Interviewer: How does a binder grip a site that combines a strand's polar backbone, greasy leucines and charged side chains? Here the site belongs to a universal stress protein from Pseudomonadota, and the minibinder has 63 residues.

Target: MSNYQHILVAVDFSKEFNSVLAKAVELQKLYNARLTLIHVVEYTGAMYTGEIPLPEDLDLDQRLAKQAETKLQEMIDEQKLANAGYQVEIGTPKREIVRVAEEQEADLIVLGSHGRHGLQLLLGSTANGVLHLAGCDVLAVRVES

Starting binder: PHKRRITKKQKREFLERMAKEDISHILFIKKEYALDMIFFGPDGLPHPSFEPRKDGTIDMTEF

Modelled complex:
Amino acid sequence: MSNYQHILVAVDFSKEFNSVLAKAVELQKLYNARLTLIHVVEYTGAMYTGEIPLPEDLDLDQRLAKQAETKLQEMIDEQKLANAGYQVEIGTPKREIVRVAEEQEADLIVLGSHGRHGLQLLLGSTANGVLHLAGCDVLAVRVES
Amino acid sequence: PHKRRITKKQKREFLERMAKEDISHILFIKKEYALDMIFFGPDGLPHPSFEPRKDGTIDMTEF
């Protein structure tokens, strides 16, 4: 059994995320690990497609990032998480999650598994991408659809 | 390292069995030439029906 020292948890702010966070915290306490909550704000459509963005589009990613920081801090405070921090990135979720895990030497990535096909543990594109790219262990936690 | 291939039927049967067995989470253990999986029930204990065995090896490119 691995001895995890730094757990990186991918946050999508869905209602279903509470079960993912609860499992990550359970493991954090078991291993007395550092915990980092990461959220990746995806690029807004106009900039991603190469179109000329409206002024509101240029500012939207930054506003979403600030909102995410506030939400992550509130989660940490409300749950009274020890040895915990947050990180917000703007980019492609699977790539930013793996990059941050490598840079911060996380040895476990925790994320929700999702899908709409009646099988509750189908992996989504982000989870599959993280599994392909990550150099560390990954925990996929079942979420209700 | 080699990629073990499973049929669509085998994958569907495996996933359907996972749904029946009340699996709560899966730990993927990265190894140099393999990806091991440990399946857990809601109590946090490894699920005996899904212990890592030759039958449980799955090429992640098919998920």

Designer: The starting model pairs the binder's second strand with the target's backbone at V138, A140 and R142, while its first helix rests against target L119 and L121. All structures and binding outcomes here are computational estimates, and none has been measured. Each round is compared with the parent sequence, the best design so far, which changes only after a predicted gain. Residues are the binder's unless I assign them to the target.

Interviewer: What does the substitution E32K do?

Designer: It gives a large predicted loss. Loop residue E32 has no steady target contact, yet reversing its charge leaves no reliable pose. The contacts don't explain this.

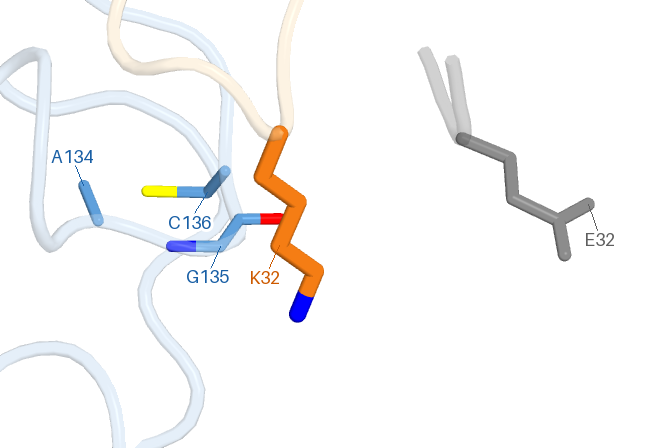
E32K overlaid on the parent pose near target A134, G135 and C136, with the old side chain gray, the new one orange and target residues blue. Here and below, any dashes link polar atoms that lie close in one sampled model; the text counts only contacts that most of the models share.

Interviewer: And I23Q, L27D and I29R together?

Designer: Predicted binding is greatly reduced, with no dependable placement. In the parent sequence, I23's loop backbone hydrogen-bonds to target R142, while strand residues L27 and I29 lie against target L139 and D137. Putting aspartate's charge beside a leucine may contribute.

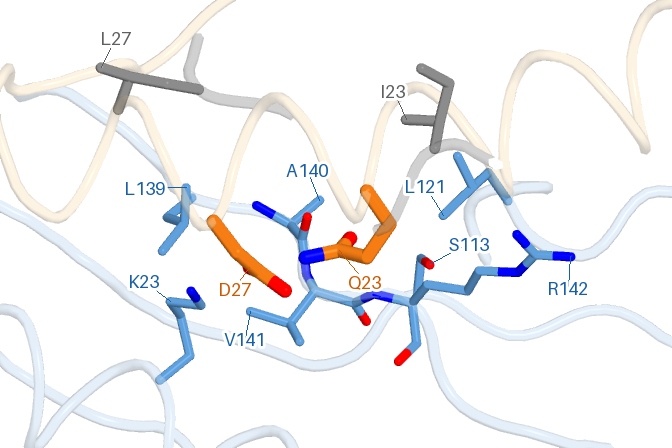
L27D and I23Q overlaid on the parent pose near target L139, V141 and R142.

Interviewer: What about D22E, F28I and I29P?

Designer: They are predicted to be very damaging. Loop residue D22 only grazes target R142, but F28 nestles against target L131 and V138, pairing with the latter's backbone. The variant's position is uncertain; proline next door could distort that strand, and isoleucine offers less surface than the ring.

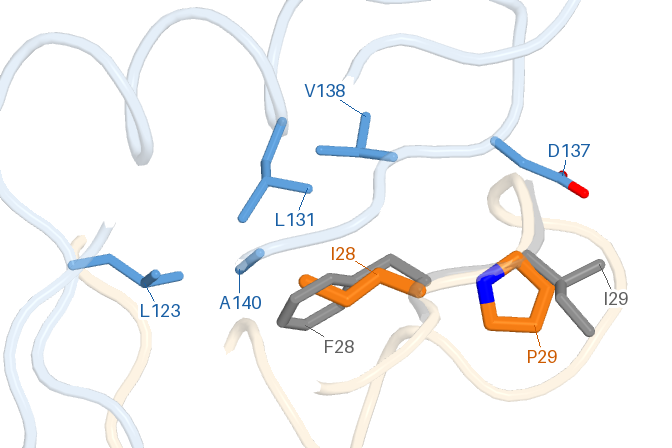
F28I and I29P with target L131, D137 and V138.

Interviewer: How does E16F fare?

Designer: It is expected to hurt badly. E16, in the first helix, makes no lasting target contact, and the variant has no clear pose. Exposing a greasy ring might be costly, but the contacts give no answer.

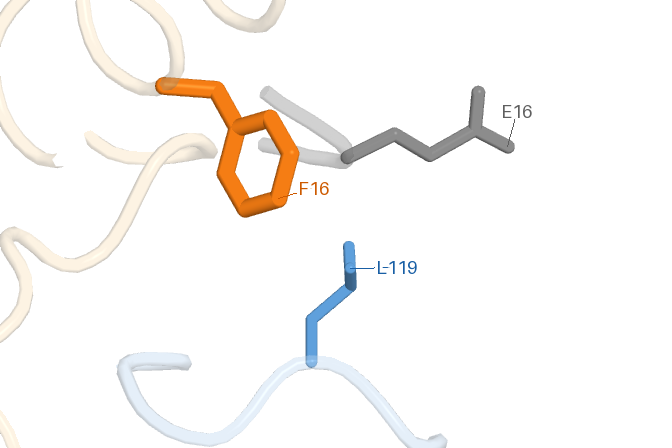
E16F overlaid on the parent pose near target L119.

Interviewer: Next, L15M, M18W and S24W?

Designer: Predicted binding is reduced. Helix residues L15 and M18 normally cover target L119 and L121, and strand residue S24 pairs with target R142's backbone. The new contacts are unresolved, though the bulky tryptophans may crowd this region.

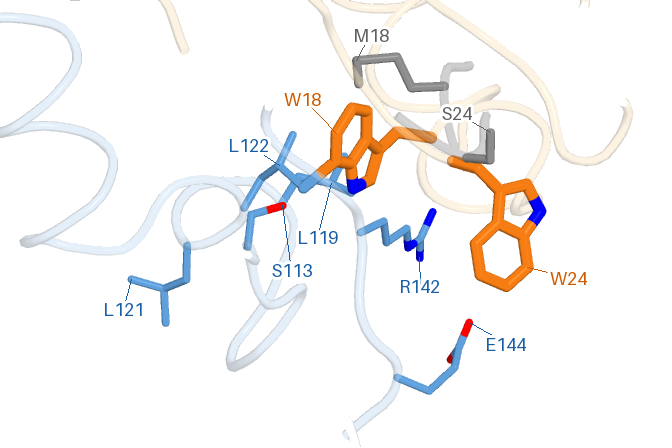
M18W and S24W with target L119, L121 and R142.

Interviewer: And L15V, S24M and L27Q?

Designer: That brings a large predicted loss and no trustworthy pose. Valine shortens the side chain facing target L119, methionine adds bulk near target R142, and glutamine puts polarity where leucine meets target L139. Any could contribute.

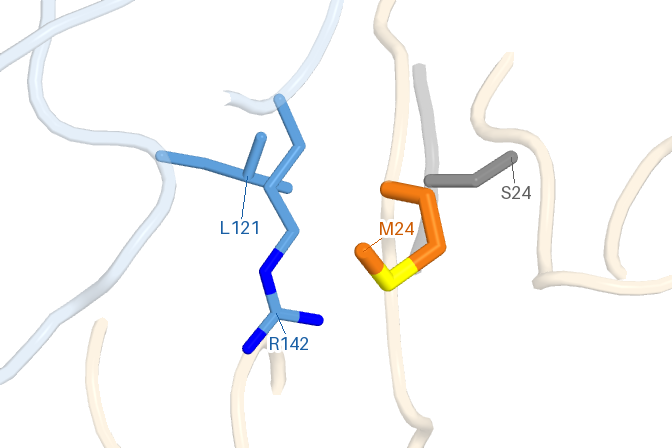
S24M overlaid on the parent pose near target L121 and R142.

Interviewer: How do M18I, D22F and F28V compare?

Designer: They are expected to hurt severely, and the new interface is undefined. Branched, shorter side chains may reach less well from position 18 to target L121, and from 28 to target L131 and V138. D22F also removes a negative charge near target R142.

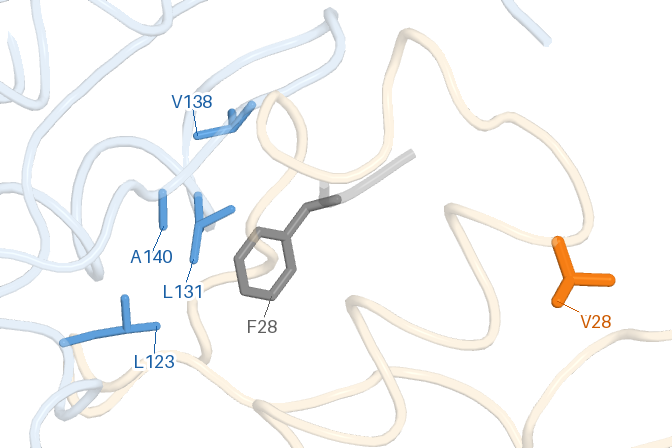
F28V overlaid on the parent pose near target L123, L131 and V138.

Interviewer: What happens with R12W, L45I and P46I?

Designer: Predicted binding is improved, and this becomes the parent sequence. Position 12 is in the first helix and the others are in the fourth strand; none steadily touches the target before or after. K30 even loses its hydrogen bond to target L131, and T61 its contact with target H132, so the gain has no clear interface explanation. Isoleucine suits strands and may steady the fold, but no substitution can be credited alone.

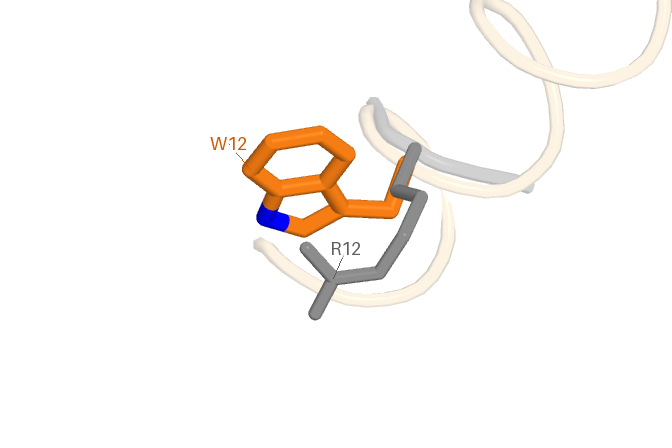
R12W, with the old binder overlaid on the new pose and no target residue close enough to draw.

Interviewer: On that background, what does F14Y do?

Designer: It is predicted to be highly damaging. Helix residue F14 just brushes target L119, and the tyrosine variant cannot be placed reliably. Its hydroxyl might disturb the binder's own packing.

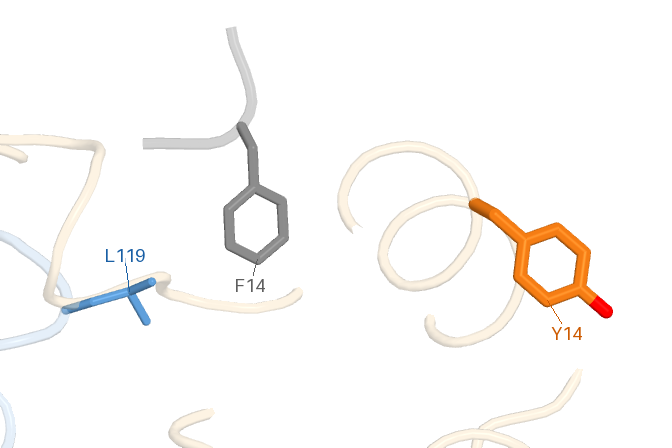
F14Y overlaid on the parent pose near target L119.

Interviewer: What about S24W, L27F and I29R?

Designer: The predicted loss is large, with no convincing pose. These strand positions ordinarily meet target R142, L139 and D137. Arginine could in principle pair with that aspartate, but three larger side chains may keep the backbones from lining up.

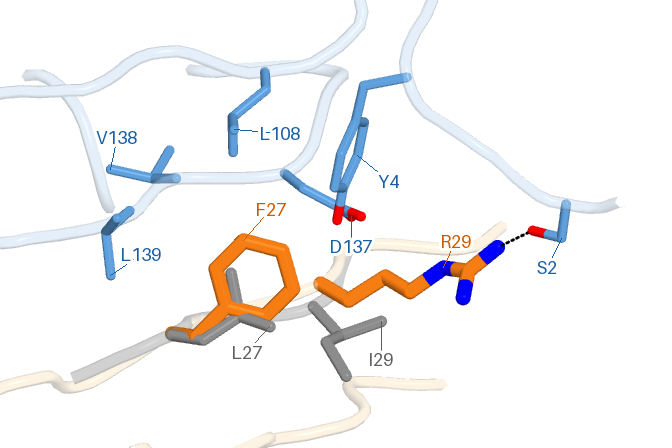
L27F and I29R with target Y4, L108, D137 and L139.

Interviewer: And F14Y combined with D22N and I29K?

Designer: Predicted binding is sharply reduced. In this parent sequence D22 forms a salt bridge with target R142, which neutral asparagine cannot keep, and I29 rests on target D137. The variant's contacts are unknown, and since F14Y alone is so costly, the other two cannot be judged.

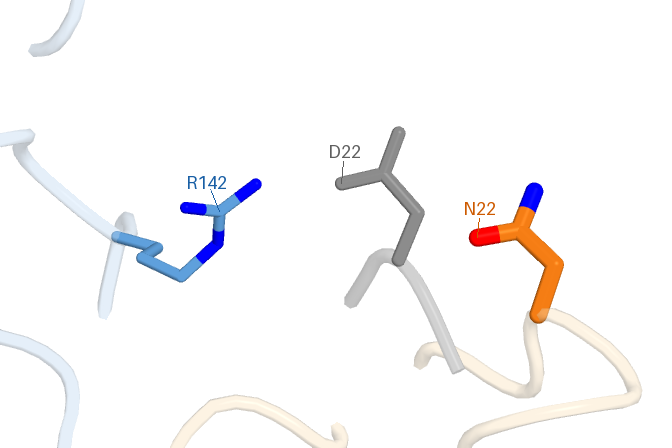
D22N overlaid on the parent pose near target R142.

Interviewer: What does I23D do?

Designer: It is expected to hurt considerably, leaving the placement in doubt. I23 bonds to target R142 through its backbone, which aspartate also has, so that contact doesn't explain it. Trading a greasy side chain for a charge may reshape the loop.

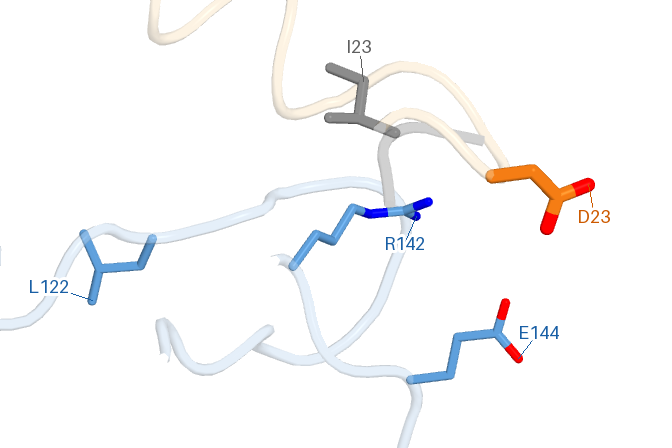
I23D with target L122, R142 and E144.

Interviewer: How does E32K fare in the current parent sequence?

Designer: Again there is a large predicted loss. E32 still has no persistent target partner, and K32 yields no settled pose. The repeat suggests an indirect role, perhaps in the binder's fold or charge balance.

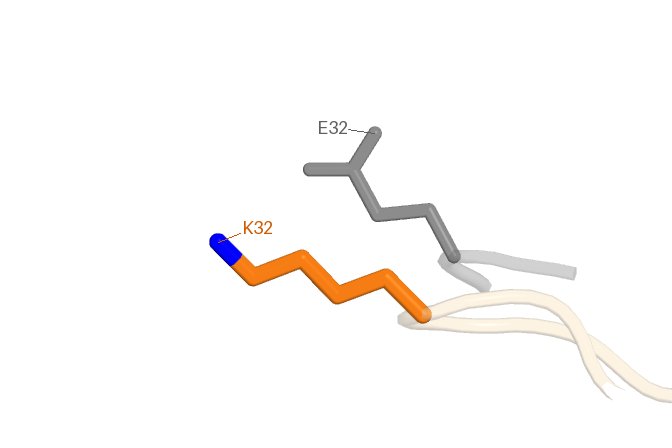
E32K, with no target residue close enough to draw.

Interviewer: What about I26M, F28H and L35P?

Designer: Predicted binding is reduced, and the binder sits differently. Beforehand, I26 lies on target L122 and pairs with target A140, while F28 covers target L123, L131 and V138. Afterwards, both lose their backbone pairing: M26 merely skims target L123, and H28 target Q120 and L121. Position 35, in the third strand, trades a faint contact with target L131 for one with target R142. A polar ring in a greasy patch and a proline in a strand could each prompt the shift.

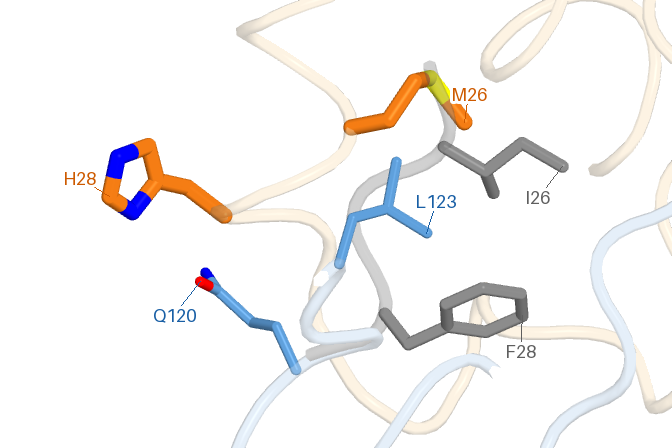
F28H and I26M near target Q120 and L123, with the old binder overlaid on the new pose.

Interviewer: And L15F, I29L and L35A?

Designer: They are predicted to be very damaging. The original residues touch target L119, D137 and, lightly, L131; their replacements cannot be located with confidence. Leucine at 29 favors strands less than isoleucine does, and alanine could leave a cavity, but the effects are not separable.

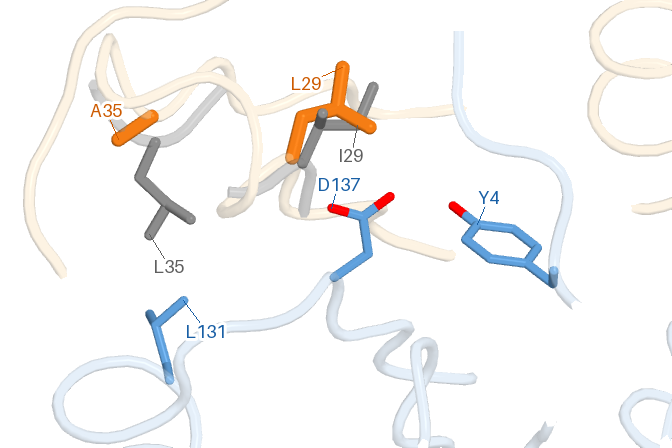
I29L and L35A with target Y4, L131 and D137.

Interviewer: What does I26L do alone?

Designer: Predicted binding is greatly reduced, with no secure pose. Leucine is just as greasy but branches farther from the backbone. Isoleucine's shape may both fit target L122 and keep the strand extended for pairing with target A140.

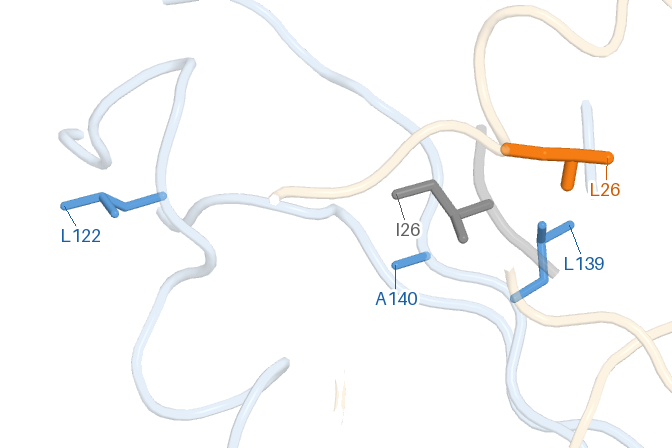
I26L with target L122, L139 and A140.

Interviewer: How does G41L fare?

Designer: It gives a large predicted gain and joins the parent sequence. Neither residue at this third-strand position steadily touches the target. Elsewhere, K30 regains its hydrogen bond to target L131's backbone but leaves target G135, and D22's salt bridge to target R142 disappears. Leucine may stiffen the strand or fill out the binder's core, an inference the contacts cannot confirm.

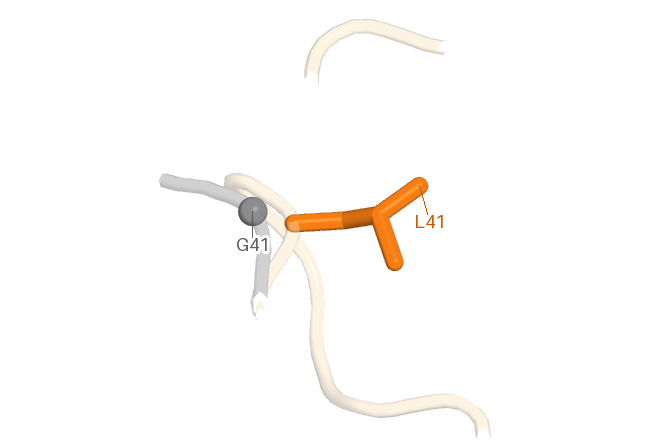
G41L, with no target residue close enough to draw.

Interviewer: And L15R?

Designer: That is expected to hurt badly. L15 now touches target L119 only lightly, yet arginine leaves the pose undetermined. Its charge may suit neither that leucine nor the helix's own packing.

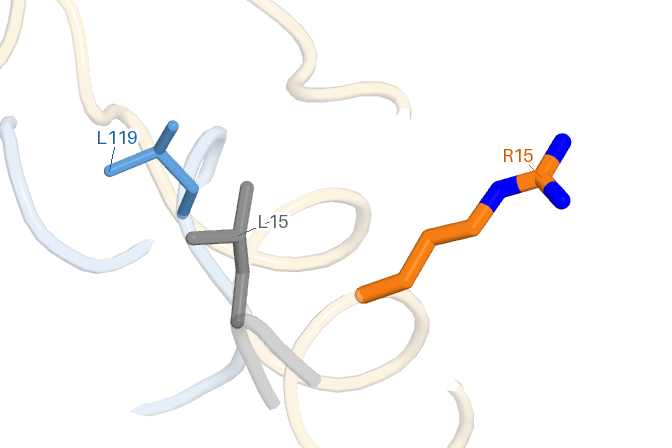
L15R overlaid on the parent pose near target L119.

Interviewer: Which design comes out best overall?

Designer: The one carrying R12W, G41L, L45I and P46I. Its predicted binding is much improved over the start, and its interface is modelled with confidence.

Final binder: PHKRRITKKQKWEFLERMAKEDISHILFIKKEYALDMIFFLPDGIIHPSFEPRKDGTIDMTEF

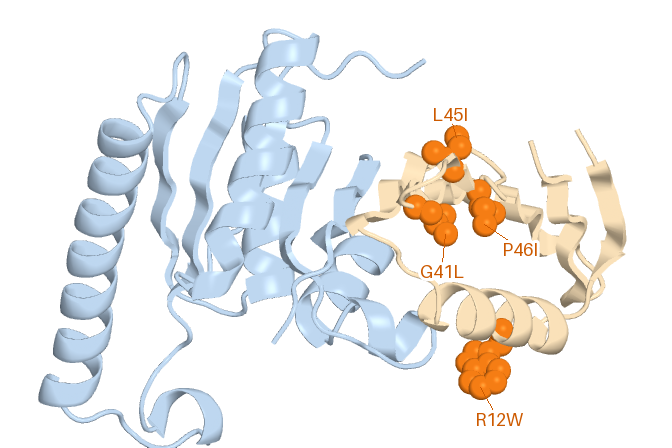
The whole final complex, with the target pale blue, the binder pale orange and the side chains of R12W, G41L, L45I and P46I as orange spheres.

Interviewer: So what does this target want from a binder?

Designer: The predictions favor a strand whose backbone pairs with the target's: S24 with target R142, I26 with target A140, and F28 with target V138. Along it, they favor isoleucine at 26 against target L122, a nonpolar leucine at 27 on target L139, an aromatic ring at 28 among target L123, L131 and V138, and a strand-forming isoleucine at 29 beside target D137. H25 lies against target K23, L139 and V141. At the ends, E21's backbone bonds to target R142, and K30 to the backbone of target L131 and A134, though positions 21, 25 and 30 are never varied.

They disfavor even I26L, along with charge at 15 or 23, F14Y, E16F and E32K. Bulk at 24, polarity at 27, smaller side chains at 28 and prolines in strands also look unfavorable, but appear only in combinations. Both predicted gains come from positions without steady target contact, so the predictions favor keeping the binding strand intact and refining the scaffold behind it.